# Mutating a minibinder against a Dinghuibacter adhesin-like protein

Target, a putative autotransporter adhesin-like protein from Dinghuibacter, or possibly one domain of it: MKRLLAALSLVVLASCHFGPYHVVRGNGSVQKEERKVGEFKRVDVRGFFNVYVTQGSDYKVELEGESNLLQYITTRVDGNRLIISTENAVDLTTNNDLNAYVTLPETDEVVLSGSGNIISQNTLSSPNPMSFSLNGSGDVKVAVDAPKVETSLAGSGKLALSGQTRDLKVDIAGSGTFSGDSLKSENGKVSIMGSGSAYIFSSVSLDVTIGGSGDVYYWGDPSISQHVYGSGSLNKR

Starting binder, a helical miniprotein of 83 residues: MSVKLEIYEELEKVVRPGMPVEEYKRRLREVLRRNPELAERLKREARENPAVVGGIAYAFEDNIILRGRDPIEVVEEVLRELD

Computed backbone of the complex, before any changes:
Amino acid sequence: MKRLLAALSLVVLASCHFGPYHVVRGNGSVQKEERKVGEFKRVDVRGFFNVYVTQGSDYKVELEGESNLLQYITTRVDGNRLIISTENAVDLTTNNDLNAYVTLPETDEVVLSGSGNIISQNTLSSPNPMSFSLNGSGDVKVAVDAPKVETSLAGSGKLALSGQTRDLKVDIAGSGTFSGDSLKSENGKVSIMGSGSAYIFSSVSLDVTIGGSGDVYYWGDPSISQHVYGSGSLNKR
Amino acid sequence: MSVKLEIYEELEKVVRPGMPVEEYKRRLREVLRRNPELAERLKREARENPAVVGGIAYAFEDNIILRGRDPIEVVEEVLRELD
């Protein structure tokens, strides 16, 4: 009994990573829970969630995860921004994915901060500019159709866009990857600081600035303007 | 060059693997104090787009020991201290 309790304590201690306050482990019992929210045009995901975004006529948010963890996941609309995050001072350990299914009619902005994922389930189209930001080590994969697309990648994650736009701006800080070879653009502007990579299609013009050892790979036959201030390169494919 | 990229360049000079979050805050504060025009651009852009703030915090996530702290909140605390 005492030695078994000591062994269990060591296992619990080894599996409990430091948190400043407390750790909650998933119970293995996956459930779905609808979250009532207002209208929004911006999706802001903070943490390790898998978020599936659908363009549709409703405003809807549904969570899916281990039932004892859902209470620690907050969903709120602040102004025009849906924020999905965890409560402060809680460190969640999951045995199953934490998923959110988000529907909105028109998207202005998608932000992922952390190690999670954002995936579109259809094309996010708008007559207005759209922006996509990935901060951290997560992944974003979205099909888009908009007149202007701005992207920002900070950290080591992967931001992948497909579809079409006229004007594409790509800013990378860190070691992450922008994959846009399936995103048809006319005018591209790419800025990389660090060792990251960008894959881009431009048909009319491409302006590239590299301030480190990162690389840009491009398709199409655009007019090129390049400013490479390190050991990186611009490579035609 | 975007404000996020300019701040990344300054922080890269001082951020090191294993940095405690409170040290990261001190270093970010020092960068912003020494670059007041950049700090004002950051505060302005952060009101319009929180992704800029996230970029600063998460660009170095592998180097910072956060211990459950929200990286965005960490940077926002520094910005509030500069008002």

The site lay mainly on the target's β-strands and the loops beside them. In the starting complex, the binder's first helix, with K4, L5, Y8 and E9, lay over target S152, D171, A173, G174, S191 and M193. Its fourth helix, with A51, Y58, A59 and E61, crossed target V111, S113, G114, N135, G136, S137 and A154. Binder N49, in a loop, hydrogen-bonded to target E109, and I72 in the fifth helix rested against target R46.

All structures, and all verdicts on whether a mutation helped, hurt or left binding alone, were computed rather than measured. Each design was made from the best design so far and compared with it.

## Design 1: E61K

With E61K, in the fourth helix, the binder was about as likely to bind as before, by the model. The glutamate had lain against target G136 and hydrogen-bonded to the backbone of S137, whereas the lysine had no stable contact with the target. Elsewhere, binder K4 reached target N135 and binder L5 and Y8 reached A154, while binder N49 lost its hydrogen bond to E109 and Y58 lost touch with N135. Either the glutamate's contacts mattered little or the new ones made up for them. The mutation was not kept.

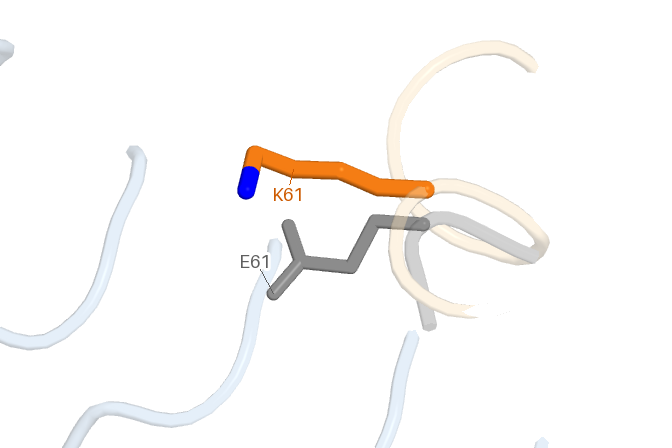
E61K, with the old binder laid onto the new pose and no target residue near enough to draw; close-ups show the old side chain in gray, the new one in orange and target residues in blue. Each close-up shows one of several predicted models, with close polar atoms joined by dashes; the text counts only contacts that most of the models share.

## Design 2: Y58W

Y58W, also in the fourth helix, made the binder less likely to bind, by the model. The tyrosine had rested on target S113, G114, N135 and G136, where the glycines leave backbone exposed for a flat ring to lie on. With tryptophan, the model could not place the binder reliably, so there were no new contacts to interpret. The larger double ring may not have fitted the space. Y58 stayed.

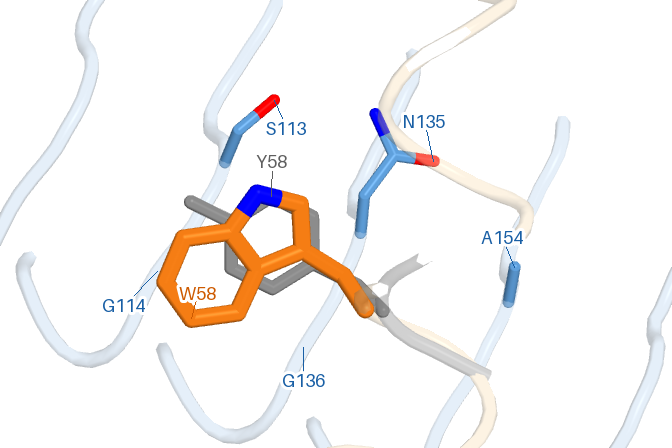
Y58W with target S113, G114, N135, G136 and A154.

## Design 3: A51L

The model rated a binder carrying A51L far less likely to bind. The alanine, early in the fourth helix, had touched target V111, and the leucine version had no dependable docked position. Although valine is a natural partner for leucine, V111 sits among polar target residues such as E109, S133 and N135. A bulky nonpolar side chain may have crowded these groups while offering them no hydrogen bonds. The mutation was discarded.

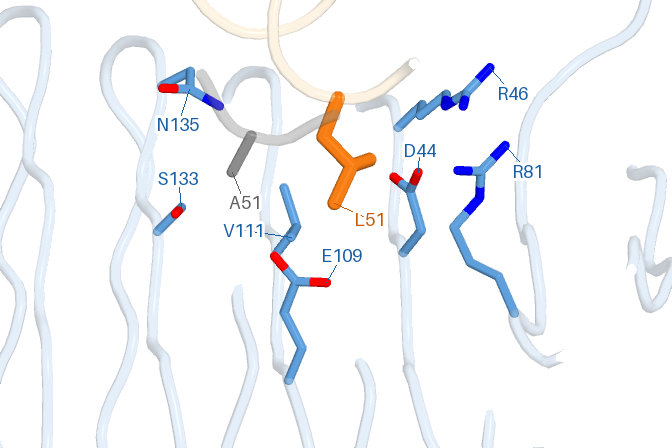
A51L with target D44, R46, R81, E109, V111, S133 and N135.

## Design 4: L5I

L5I, in the first helix, lowered the predicted likelihood of binding. Leucine had spread over target D171, A173, S191 and M193, but isoleucine held only D171 and M193. The two residues are the same size, yet isoleucine branches closer to the backbone, which probably left it less able to cover this shallow surface. Leucine was retained.

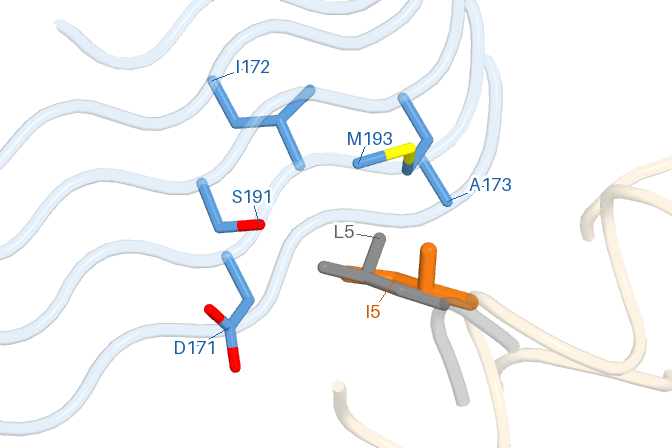
L5I with target D171, I172, A173, S191 and M193.

## Design 5: I72F

After I72F, in the fifth helix, the binder was more likely to bind, by the model. Both side chains lay against target R46, but an aromatic ring can stack on arginine's positively charged guanidinium group in a way that isoleucine cannot. The binder loop just before this helix also engaged the target: G68 formed a backbone-to-backbone hydrogen bond with target A89, and D70 made a hydrogen bond involving backbone with target N88. The gain may have come from the ring, from the seating of the loop, or from both. This became the best design so far.

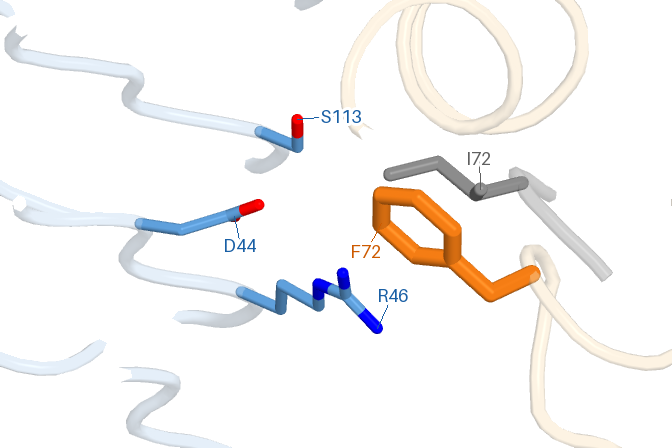
I72F with target D44, R46 and S113.

## Design 6: A51D

A51D, added to the F72 binder, made binding far more likely in the model. Aspartate preserved alanine's contact with target V111 and added hydrogen bonds to target S133 and N135. Binder N49 gave up its hydrogen bonds to target R81 and E109, evidently at an affordable cost.

Set beside A51L, this suggested that the position had room to grow if the added atoms suited the polar surroundings. Aspartate and leucine branch at the same carbon, but aspartate ends in oxygens that can accept hydrogen bonds from serine and asparagine. The binder with D51 and F72 was now the best design so far.

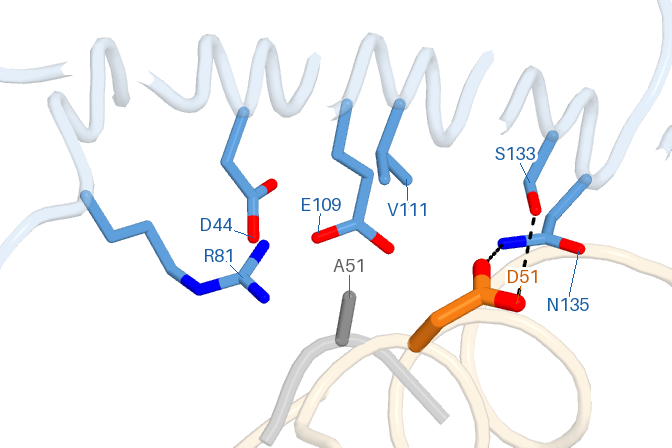
A51D with target D44, R81, E109, V111, S133 and N135.

## Design 7: Y58F

Removing the tyrosine hydroxyl through Y58F left the binder less likely to bind, by the model. In the best design so far, Y58 touched target R46, S113, G114 and N135. Phenylalanine kept the others but no longer reached R46, and binder L5 came away from target A154. The hydroxyl seemed to supply useful reach toward the arginine, even though no hydrogen bond was assigned to it. With tryptophan also disfavored, the site appeared sensitive to the ring's exact dimensions. The mutation was dropped.

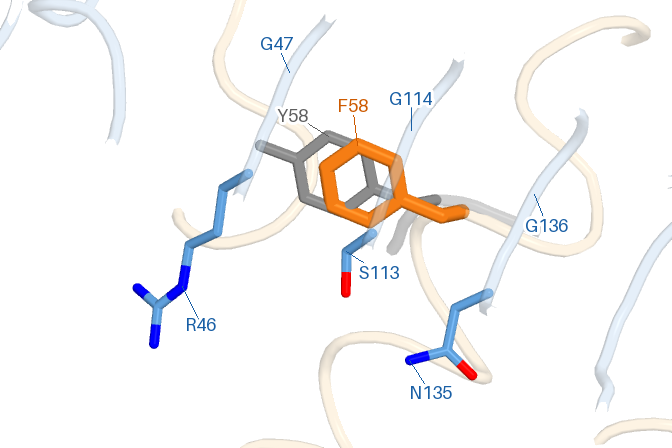
Y58F with target R46, G47, S113, G114, N135 and G136.

## Design 8: E9D

E9D, in the first helix, made no appreciable difference to the predicted chance of binding. Glutamate had touched target A173 and M193, and the shorter aspartate touched only M193. Neither target side chain offers a partner for a negative charge, so shortening the acid probably sacrificed little. E9 remained in place.

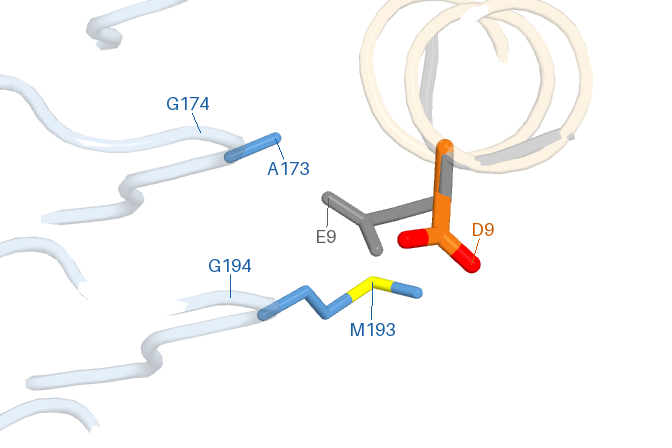
E9D with target A173, G174, M193 and G194.

## Design 9: K4M

By the model, K4M in the first helix left the binder far less likely to bind. Lysine had hydrogen-bonded to target N135 and S152. Methionine, similarly long but without the amino group, lay against target A173 instead, and the binder shifted on the target. Binder S2 gained a hydrogen bond to target D171 and L5 picked up S191 and M193, but binder L5, Y8 and A59 all lost contact with target A154. The lysine's hydrogen bonds probably held the helix in register, and the new contacts did not compensate. K4 was kept.

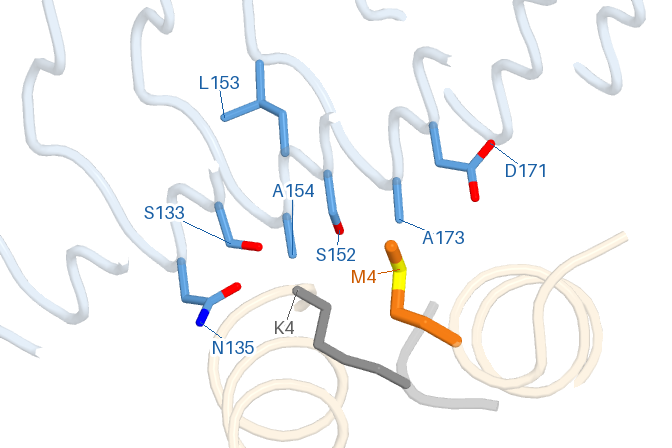
K4M with target S133, N135, S152, L153, A154, D171 and A173.

## Design 10: A59H

Binding became far less likely, by the model, with A59H in the fourth helix. Histidine touched target A154 just as alanine had, while binder D51 lost its contact with target V111. Those changes alone hardly explained so large a drop. One possibility was that the helix passed so close to the target here that a ring wedged it away, disturbing residues two turns earlier. Alanine stayed.

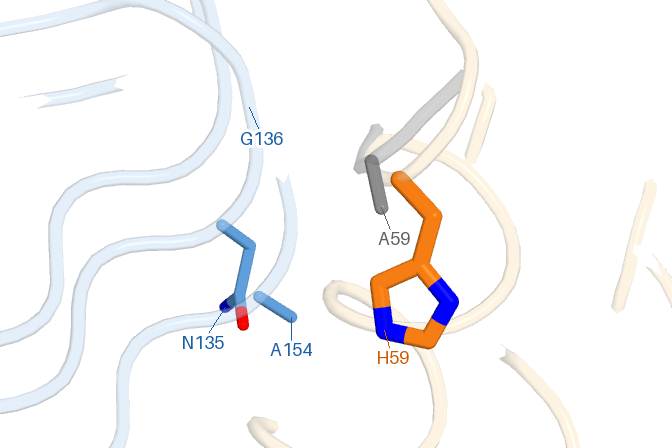
A59H with target N135, G136 and A154.

## Design 11: R67E

The charge reversal R67E, in the loop before the fifth helix, left the binder about equally likely to bind in the model. Arginine had only grazed target C16 and Y21. Glutamate settled against Y21, while binder E73 lost a hydrogen bond to target N88. Charge seemed to matter little at this edge of the interface, and the mutation was not carried forward.

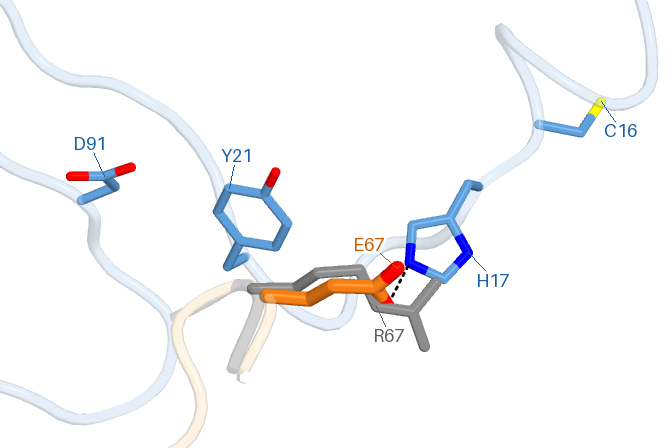
R67E with target C16, H17, Y21 and D91.

## Design 12: E77L

E77L, in the fifth helix, gave a binder that the model found less likely to bind. Neither glutamate nor leucine held a lasting contact with the target. Elsewhere, binder F72 gained contact with target S113 and binder D51 lost contact with V111. The contacts gave no clear explanation, and any effect was presumably indirect. E77 was retained.

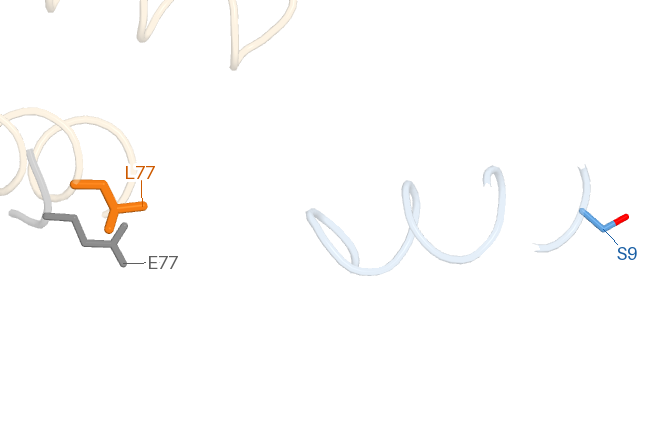
E77L with target S9.

## Design 13: Y58R

With Y58R, the modelled likelihood of binding fell sharply. Of the tyrosine's contacts with target R46, S113, G114 and N135, arginine kept only S113. A flexible chain probably could not cover the flat patch as a ring did, and its positive charge may have been unwelcome near target R46. Tyrosine stayed, having outperformed a larger ring, a ring without a hydroxyl and a charged chain.

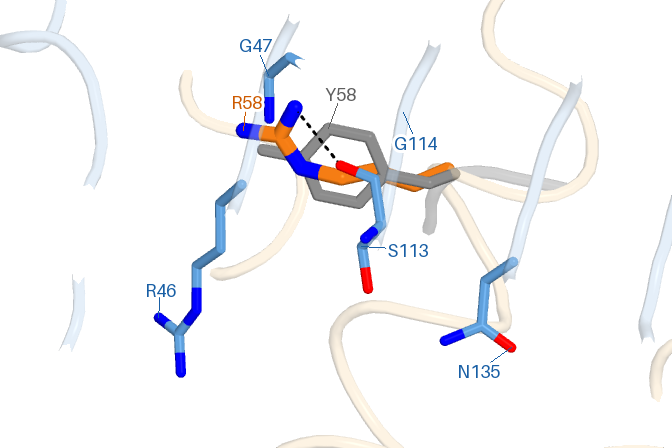
Y58R with target R46, G47, S113, G114 and N135.

## Design 14: E9L

E9L made the binder more likely to bind, by the model. Leucine touched the same target residues as glutamate, A173 and M193, and away from this position binder E73 lost its hydrogen bond to target N88. The benefit probably came from better chemistry at an existing contact: leucine can cover alanine and methionine without drawing a charge out of water. That also fitted the neutral result for E9D, which had exchanged one acid for another. L9 joined D51 and F72 in the best design so far.

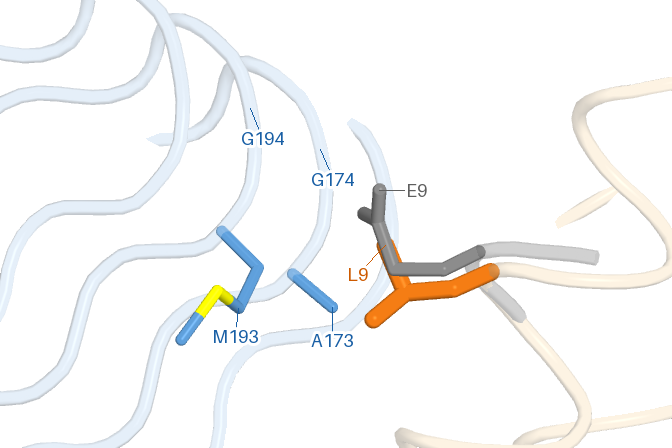
E9L with target A173, G174, M193 and G194.

## Design 15: Y8E

The model judged the binder far less likely to bind after Y8E, in the first helix. Tyrosine had covered target A154, G155, A173 and G174, whereas glutamate touched only A154. Binder Y58 also lost contact with target R46. A new hydrogen bond from binder D62 to target S137 did not rescue the design, nor did binder D51 moving away from the like charge of target E109. The alanine and glycine patch appeared to need a broad, uncharged cover, and Y8 was kept.

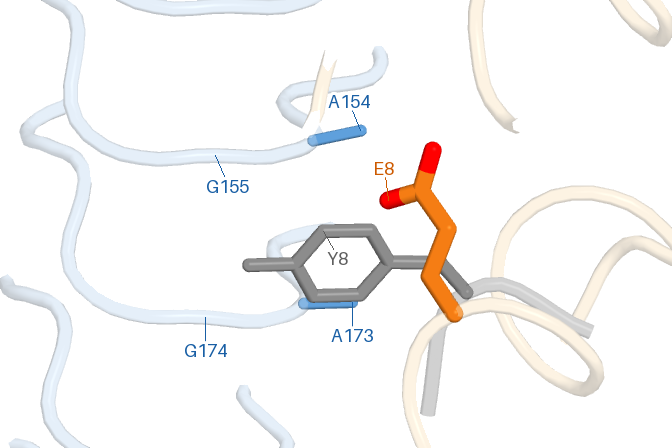
Y8E with target A154, G155, A173 and G174.

## Design 16: E22D

E22D, in the second helix, left the predicted likelihood of binding essentially unchanged. Neither acid made a persistent contact with the target, and the swap preserved the charge, so there was little reason for the interface to respond. The mutation was not adopted.

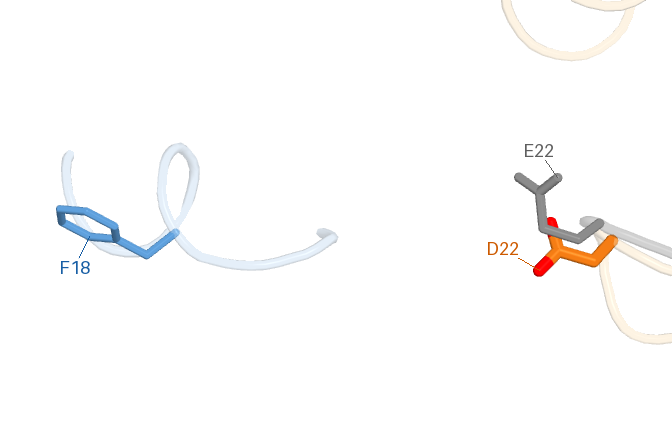
E22D with target F18.

## Design 17: R69E

A binder with R69E, in the loop before the fifth helix, was about as likely to bind as its parent, by the model. Both side chains merely brushed target N88, and binder D62 gained a hydrogen bond to target S137. As at position 67, the loop tolerated a reversed charge, perhaps because its hydrogen bonds to the target relied on backbone. R69 remained.

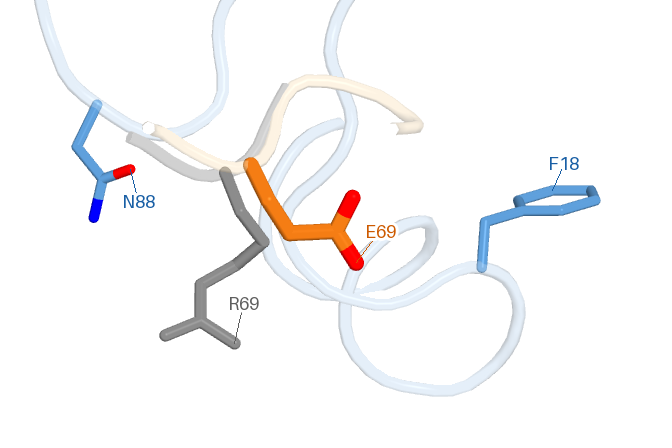
R69E with target F18 and N88.

## The final design

The best design overall was design 14, which carried E9L, A51D and I72F. By the model, it was far more likely to bind than the starting binder, and its interface was predicted with confidence.

Final sequence: MSVKLEIYLELEKVVRPGMPVEEYKRRLREVLRRNPELAERLKREARENPDVVGGIAYAFEDNIILRGRDPFEVVEEVLRELD

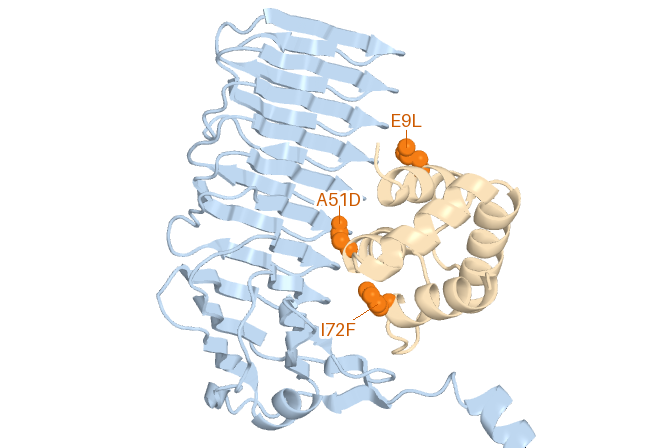
The whole final complex, with the target in pale blue, the binder in pale orange and the side chains that differ from the start as orange spheres.

## What this target wants from a binder

On the binder's first helix, the predictions favored a hydrogen-bonding lysine at position 4, facing target N135 and S152, followed by side chains suited to a largely nonpolar surface. These were leucine at 5 over target A154, D171 and A173, tyrosine at 8 over the alanine and glycine patch, and leucine at 9 against target A173 and M193.

On the fourth helix, they favored aspartate at 51 to hydrogen-bond with target S133 and N135, even with the negative E109 nearby. Position 58 did best as tyrosine, spanning target R46, S113, G114 and N135, and position 59 as a small alanine against A154. On the fifth helix, an aromatic ring at 72 suited target R46, with the preceding binder loop hydrogen-bonded to target N88 and A89.

The predictions argued against methionine at 4, isoleucine at 5, an acid at 8, nonpolar bulk at 51, histidine at 59 and every replacement tried at 58. Leucine at 77 was also disfavored, despite lying outside the contact surface, while the swaps at 22, 61, 67 and 69 made little difference. Overall, the model favored flat rings over the target's glycines, leucine on its nonpolar side chains and hydrogen-bonding partners for its serines and asparagine.